# A minibinder for imidazoleglycerol-phosphate dehydratase

The binder covers a run of β-strands on the target, together with neighbouring loops and a short helix. This surface mixes hydrophobic side chains with glutamines and basic residues. The target is imidazoleglycerol-phosphate dehydratase from Roseobacteraceae, possibly a single domain of it.

Target sequence: MLAMSDTCSDALQRMGAPLLGGALILALWTSLADAASPEGTWHTEPDQKGQTAYVVAKPCGDALCGTMTRAFDANGNEINHPNVGKRLFWGMVPEEGVYVGRAYVPAKDREYPGTLRVQGNTMKVQGCLGPICQSQTWSRVD

Starting minibinder, 86 residues: QLDLFGGKIDFLVYDLEELEKMKYHQIRPGDFNTEDEIIHYVFGKEELSEEKRKKIKEEFKEYVEAFDLTPEQMVQVLFILIKKYQ

Backbone model:
Amino acid sequence: MLAMSDTCSDALQRMGAPLLGGALILALWTSLADAASPEGTWHTEPDQKGQTAYVVAKPCGDALCGTMTRAFDANGNEINHPNVGKRLFWGMVPEEGVYVGRAYVPAKDREYPGTLRVQGNTMKVQGCLGPICQSQTWSRVD
Amino acid sequence: QLDLFGGKIDFLVYDLEELEKMKYHQIRPGDFNTEDEIIHYVFGKEELSEEKRKKIKEEFKEYVEAFDLTPEQMVQVLFILIKKYQ
């Protein structure tokens, strides 16, 4: 058989194609491995002053990162806030139905192991240390 | 300051139901003014060696610095740590 090595390389790229017959395991595996993507623009919960922000989650290398792009006061008016432009999470990769990586909390000036769990138009954003987690639920903007 | 993770506290404890049954009804808002009062209260409820008390207090202090815990949540964390170091 001619050029079998090239054909083998093409066959490896067909992992999405073998969904018929013996590909049921692969389809189940992709369904079990895929978490809903956090990519997009999210509106945070209000803080103690009623302030909120938009956070844009997008690819950064082989992972997802989130950056605060806009901030708002308690009346919904956009404000200049020193945290605008800061990366709030990074290294987010899918793992067991969620995205797992690192998160930064400006109020504590501290980073934590973090998770993102998307459910439709909401995302649970969670930072943990040991047995303790804190979370918010963000709303999809786009 | 925008506090993106300063929200609802959740605990990753497989025996939380047992913990709830044992201690939750004993804490009221305003019963304690300091971390030391809370530590004294919880340590008085349990038989703990000095070594376990030291380990639990050190780890508890880290969590108090990392999170904005209420007095009730501080009690919950201390019991979780007691369970961990049994």

All structures and changes in binding described here are computed, not measured.

Residues belong to the binder unless identified as the target's. In the starting design, the N-terminal loop lays L2, L4 and F5 against the target. Residues 8 to 12 pair backbone to backbone with target S135, C133 and P131, while I9, F11, Y63, F67 and V77 gather around target I132. D10, E62 and D68 form salt bridges with target K124, R110 and K108, respectively. Each mutant is made from the running best and compared with it.

## D to E at position 10, F to L at position 43

In silico, introducing E10 and L43 should raise affinity for the target. E10 keeps the salt bridge to target K124 and the backbone bond to target C133, and adds a hydrogen bond to target Q126, plausibly through its longer reach. Position 43 has no lasting target contact before or after, though its contribution cannot be excluded. Both mutations carry forward.

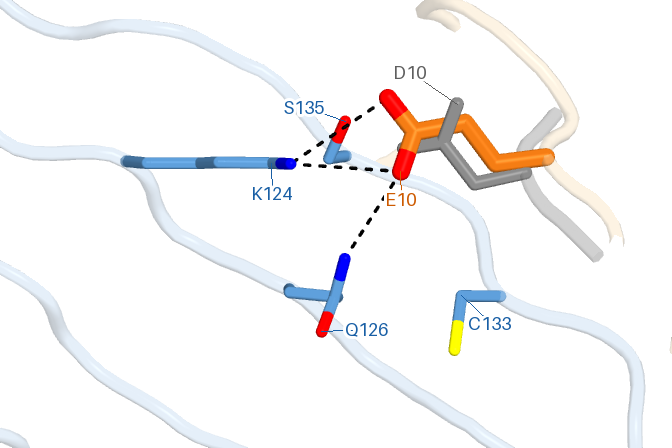
D to E at position 10, with the old side chain gray, the new one orange, and target K124, Q126, C133 and S135 blue. In every panel, a dashed line is a polar contact in that particular model; some don't hold up in repeat predictions, and the text doesn't count them.

## Q to I at position 1, L to F at position 2

Introducing I1 and F2 gives a predicted decline in binding. Position 1 leaves target A107. Whereas L2 sits among target D47, Q51, T52, M68 and H81, F2 lies against target V105, V125 and Q134. The binder shifts, L4 loses a backbone hydrogen bond and F5 loses some packing. The ring may fit the leucine site poorly. The running best stands.

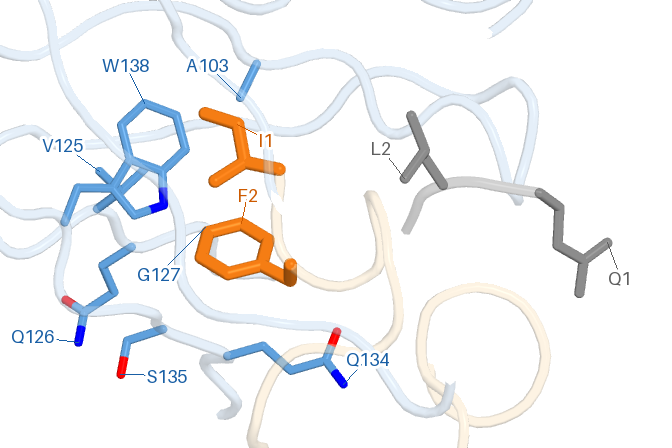
L to F at position 2 and Q to I at position 1 near target V125 and Q134, with the old binder overlaid on the new pose.

## Q to F at position 1, F to Y at position 5, I to L at position 9

With F1, Y5 and L9, binding drops sharply, per the model. F1 takes over target A103, V105 and V125 from F5, while Y5 moves to target Q48. L9 only grazes target I132 and Q134, where I9 rests firmly. Both the rearranged loop and the altered branching at position 9 may contribute. None is kept.

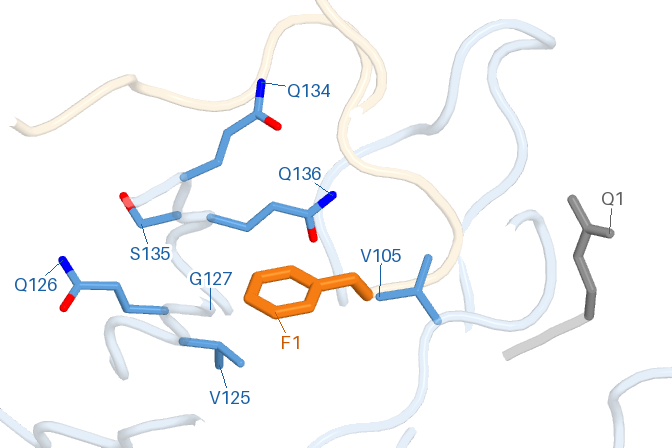
Q to F at position 1 near target V105, V125 and Q136, with the old binder overlaid on the new pose.

## D to G at position 3, F to G at position 5, L to R at position 12

The G3/G5/R12 mutant is predicted to bind the target better. Position 3 gives up packing on target A107 and a backbone hydrogen bond to target Q136. G5 loses the ring's contacts but bonds to target Q136 through its backbone. R12 retains the pairing with target P131 and adds packing on target C128 and a hydrogen bond to the backbone of target G130.

L2 and G7 also gain backbone bonds, to target D47 and Q134 respectively, suggesting that flexible glycines let the loop settle. The individual effects cannot be separated, and all three mutations carry forward.

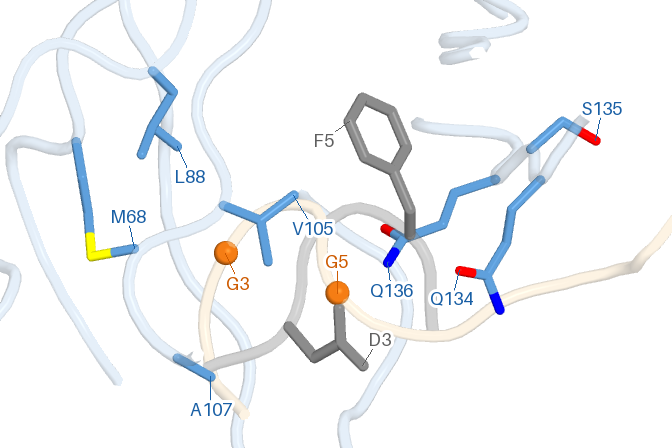
F to G at position 5 and D to G at position 3, near target V105, A107 and Q136.

## Y to L at position 63, Q to L at position 76

According to the structural model, placing leucine at positions 63 and 76 leaves binding essentially unaffected. L63 covers target L129, P131 and I132 as tyrosine does, so the ring appears dispensable. Neither residue at position 76 engages the target steadily. The running best is unchanged.

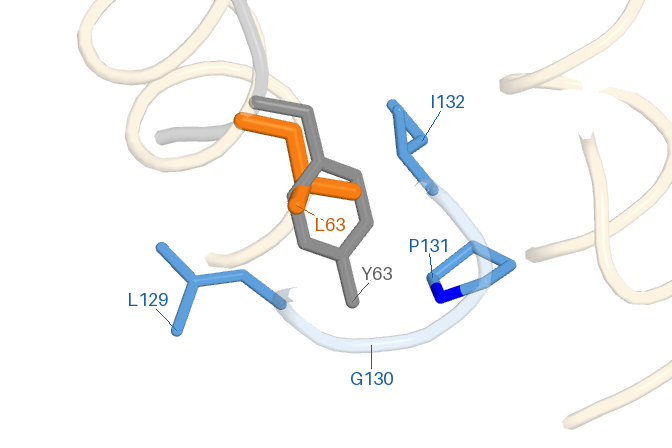
Y to L at position 63, beside target L129, P131 and I132.

## K to R at position 8, R to Q at position 12, F to R at position 67

Owing to R8, Q12 and R67, the predicted interaction is severely undermined. The mutant cannot be placed reliably on the target, so its contacts are unknown. F67 normally lies among target Y112, C128, L129, I132 and Q134, a largely nonpolar site that probably accepts a charge poorly. The mutant is discarded.

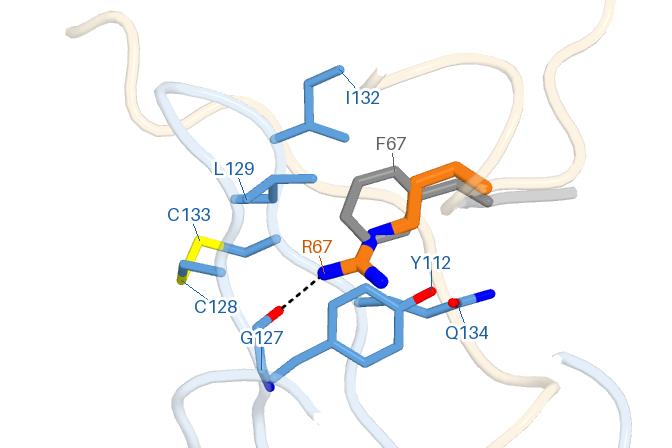
F to R at position 67, with target Y112, L129 and I132.

## L to K at position 4, E to Q at position 62

In silico, K4 and Q62 together should lower affinity. Lysine abandons the hydrophobic contacts of L4 with target L88, V125 and W138, and neutral Q62 loses the salt bridge to target R110. Backbone bonds from L2 and G7 also disappear. Either mutation could account for the decline, and neither is kept.

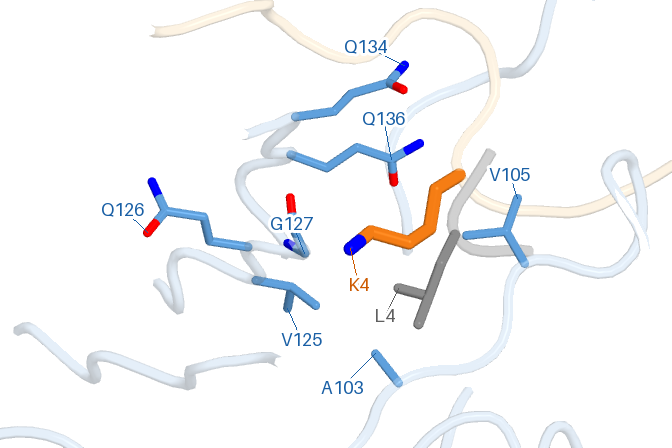
L to K at position 4, with target V105, V125 and Q136.

## L to K at position 2, Y to F at position 63

Introducing K2 and F63 brings a steep decline in modelled binding. L2 fills a pocket formed by target Q51, T52, A53, M68, A71 and H81, whereas K2 reaches only target D47 and the backbone of target T52. F63 preserves the tyrosine's contacts, making the lost leucine packing the likelier cause. The running best stands.

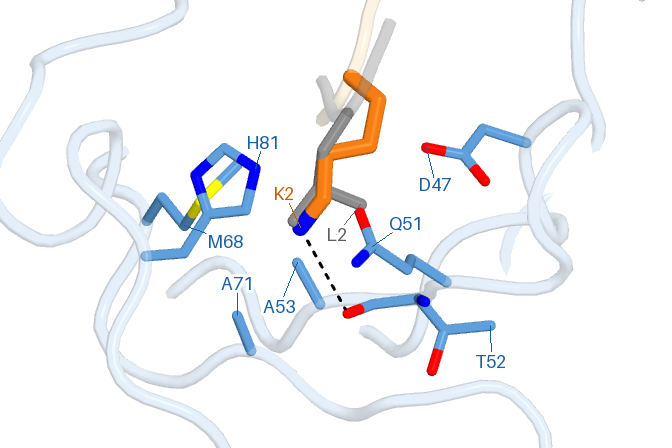
L to K at position 2, near target D47, T52, M68 and H81.

## I to M at position 9, Y to L at position 63

With M9 and L63, binding drops, per the model. M9 still meets target I132 and Q134, and L63 keeps its partners, so the contacts do not explain the result. Because L63 is tolerated alongside L76, suspicion falls on methionine, which is more flexible than β-branched isoleucine. Neither mutation carries forward.

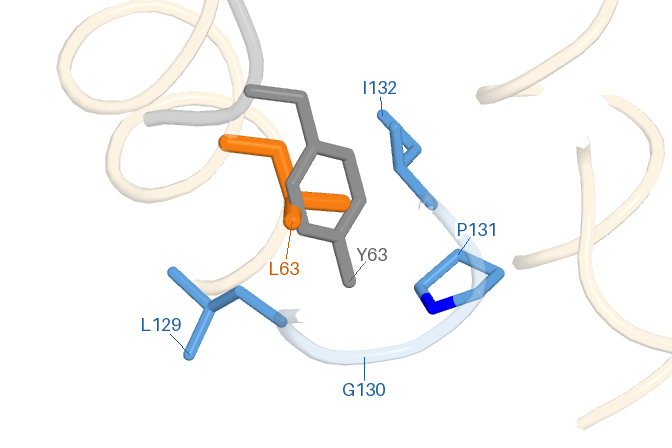
Y to L at position 63, with target L129, G130, P131 and I132.

## R to S at position 12, E to K at position 62, D to E at position 68

The S12/K62/E68 mutant is expected to bind the target worse. S12 merely brushes target P131 and loses the hydrogen bonds of R12. The salt bridges to target R110 and K108 both vanish, even though E68 remains acidic, and F67 leaves target Y112. Poorer charge matching probably contributes. The mutant is set aside.

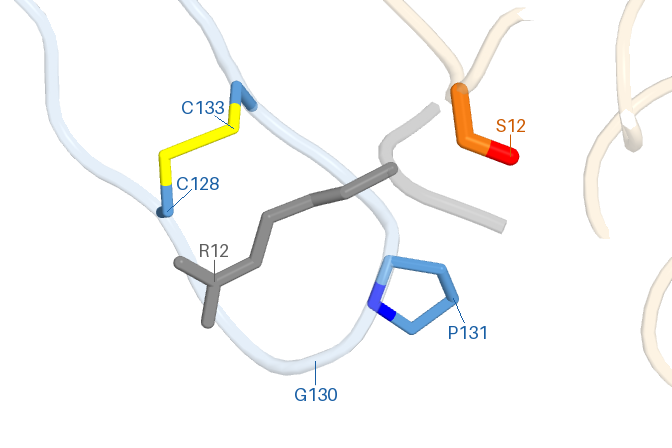
R to S at position 12, near target C128, G130, P131 and C133.

## F to V at position 67, I to Y at position 80

According to the structural model, combining V67 and Y80 greatly decreases binding. Valine only skims target K108 and Q134 and appears too small for the site that F67 fills. G7 loses its bond to target Q134, while Y80 maintains contact with target P131. Neither mutation is kept.

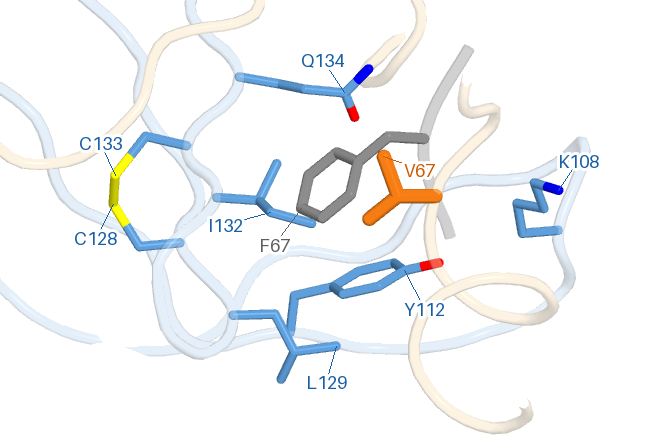
F to V at position 67, with target K108, Y112, L129 and Q134.

## G to L at position 6, F to W at position 67

With the change to L6 and W67, the computed interaction is strongly undermined. W67 retains the partners of F67 and adds target G127 and C133, while a backbone bond to target Q134 passes from G7 to L6. These contacts do not explain the loss, although crowding by the larger ring or strain in the loop might. The running best stands.

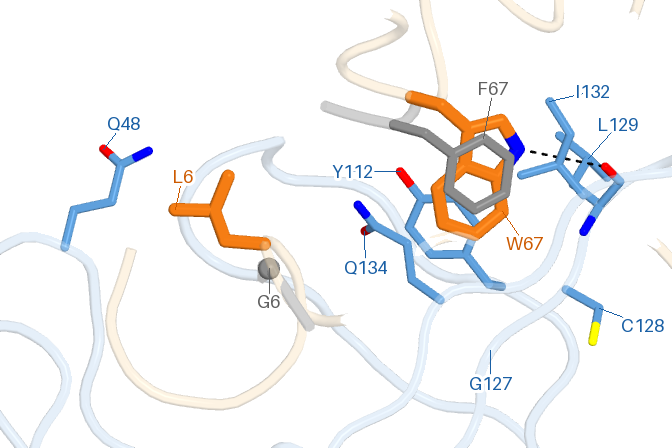
F to W at position 67 and G to L at position 6, with target Q48, Y112 and Q134.

## I to L at position 9, F to N at position 11

In silico, L9 with N11 should lower affinity substantially. L9 again makes only glancing contact, and polar N11 loses the packing of F11 on target I132. A66 and F67 also lose packing on target R110 and Y112, respectively. The hydrophobic cluster around target I132 seems to loosen. Both mutations are dropped.

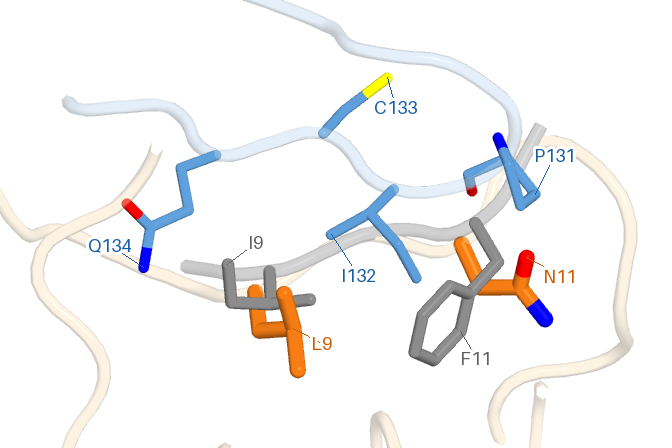
I to L at position 9 and F to N at position 11, beside target P131, I132 and Q134.

## L to D at position 2, I to W at position 9

Introducing D2 and W9 produces a large predicted decline in binding. Charged D2 scarcely engages the leucine pocket, and W9 leaves target I132 to lie along target Q134, S135 and Q136. The strand pairing slips by two residues: E10 now pairs with target S135, and R12 with target C133. A lost anchor, added bulk or both may cause the slip. Neither is kept.

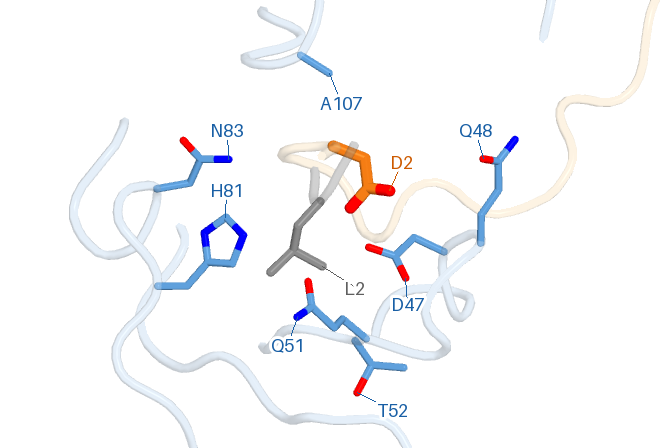
L to D at position 2, near target D47, H81, N83 and A107.

## L to Q at position 2, K to Q at position 8, F to H at position 67

With Q2, Q8 and H67, modelled binding falls steeply. No reliable binding arrangement emerges. Two hydrophobic anchors, L2 and F67, become more polar at once, which plausibly explains the result. The running best is unchanged.

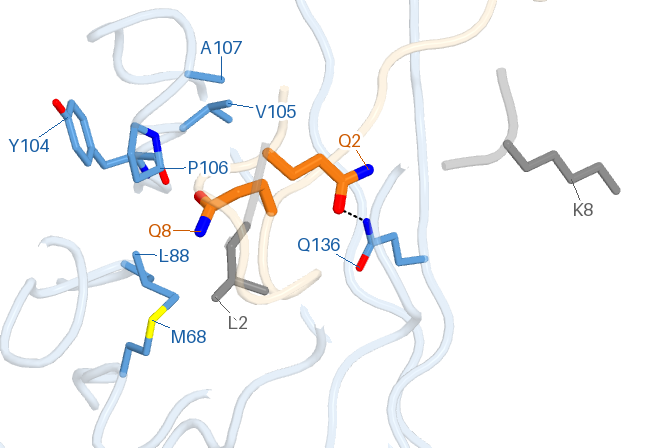
L to Q at position 2 and K to Q at position 8, with target M68, V105 and Q136.

## G to N at position 6, V to T at position 77

The N6/T77 mutant is predicted to bind the target better. G6 makes only faint contact, whereas N6 rests against target Q48. T77, similar in shape to valine, stays on target I132. Y63 gains target G130 and L69 gains target I132, although R12 loses target C128 and C133. The new loop contact may help, but neither mutation is tested alone. Both carry forward.

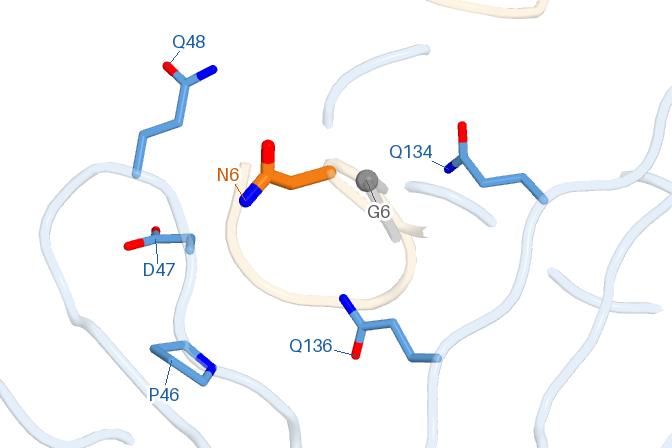
G to N at position 6, near target Q48, Q134 and Q136.

## E to D at position 51, E to D at position 65

According to the structural model, aspartate at positions 51 and 65 leaves binding about the same. Position 51 has no steady target partner. Position 65 bonds to target K108 through its backbone, so side-chain length probably matters little. Neither mutation is adopted.

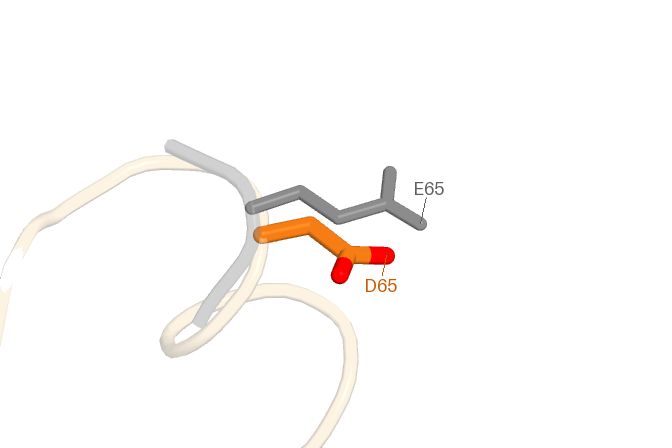
E to D at position 65, with no target residue near enough to draw.

## E to I at position 46, R to K at position 53, E to D at position 65

After the change to I46, K53 and D65, the predicted interaction is essentially undisturbed. Positions 46 and 53 lack stable target contacts before and after, and D65 keeps the backbone bond to target K108. The running best stands.

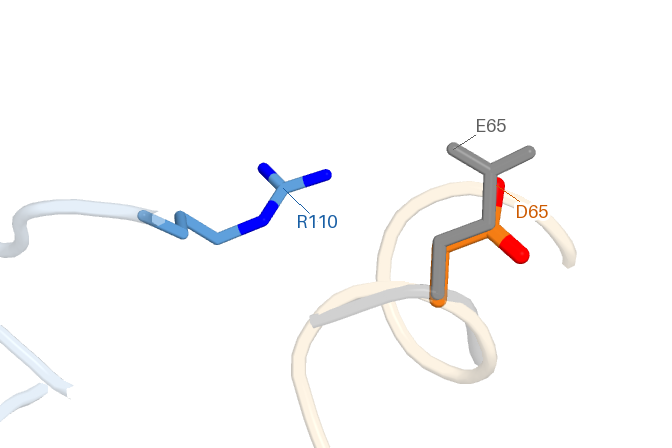
E to D at position 65, with target R110.

## The final design

The overall best design is predicted to bind far better than the start, and its interface is modelled with confidence. Its new residues are G3, G5, N6, E10, R12, L43 and T77.

Final sequence: QLGLGNGKIEFRVYDLEELEKMKYHQIRPGDFNTEDEIIHYVLGKEELSEEKRKKIKEEFKEYVEAFDLTPEQMVQTLFILIKKYQ

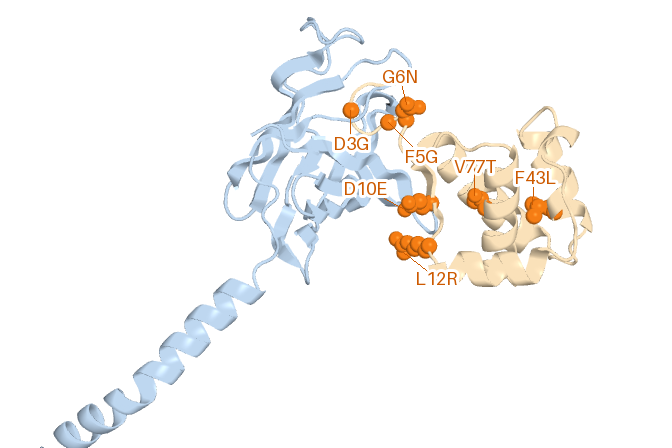
The final complex, with the target pale blue, the binder pale orange and side chains that differ from the start as orange spheres.

## What the target wants from a binder

Every mutant combines mutations, so preferences at single positions are inferences. In the N-terminal loop, the predictions favor leucine at position 2, in the pocket around target M68 and H81, and at position 4, against target V125 and W138. Glycines at positions 3 and 5 and asparagine at position 6 suit the rest of the loop.

Along the paired strand, they favor I9 and F11 against target I132, glutamate at position 10 facing target K124, and arginine at position 12 reaching target G130. They also favor phenylalanine at position 67, flanked by E62 and D68 to match target R110 and K108. Position 63 tolerates leucine, and position 77 accepts threonine.

The predictions disfavor charged, polar or aromatic replacements for L2, lysine at position 4, and loss of the salt bridges. Every mutant that alters I9 or F67 also fares worse, even when the new side chain is hydrophobic and keeps its contacts, so these sites appear to need the right shape as well as nonpolar character.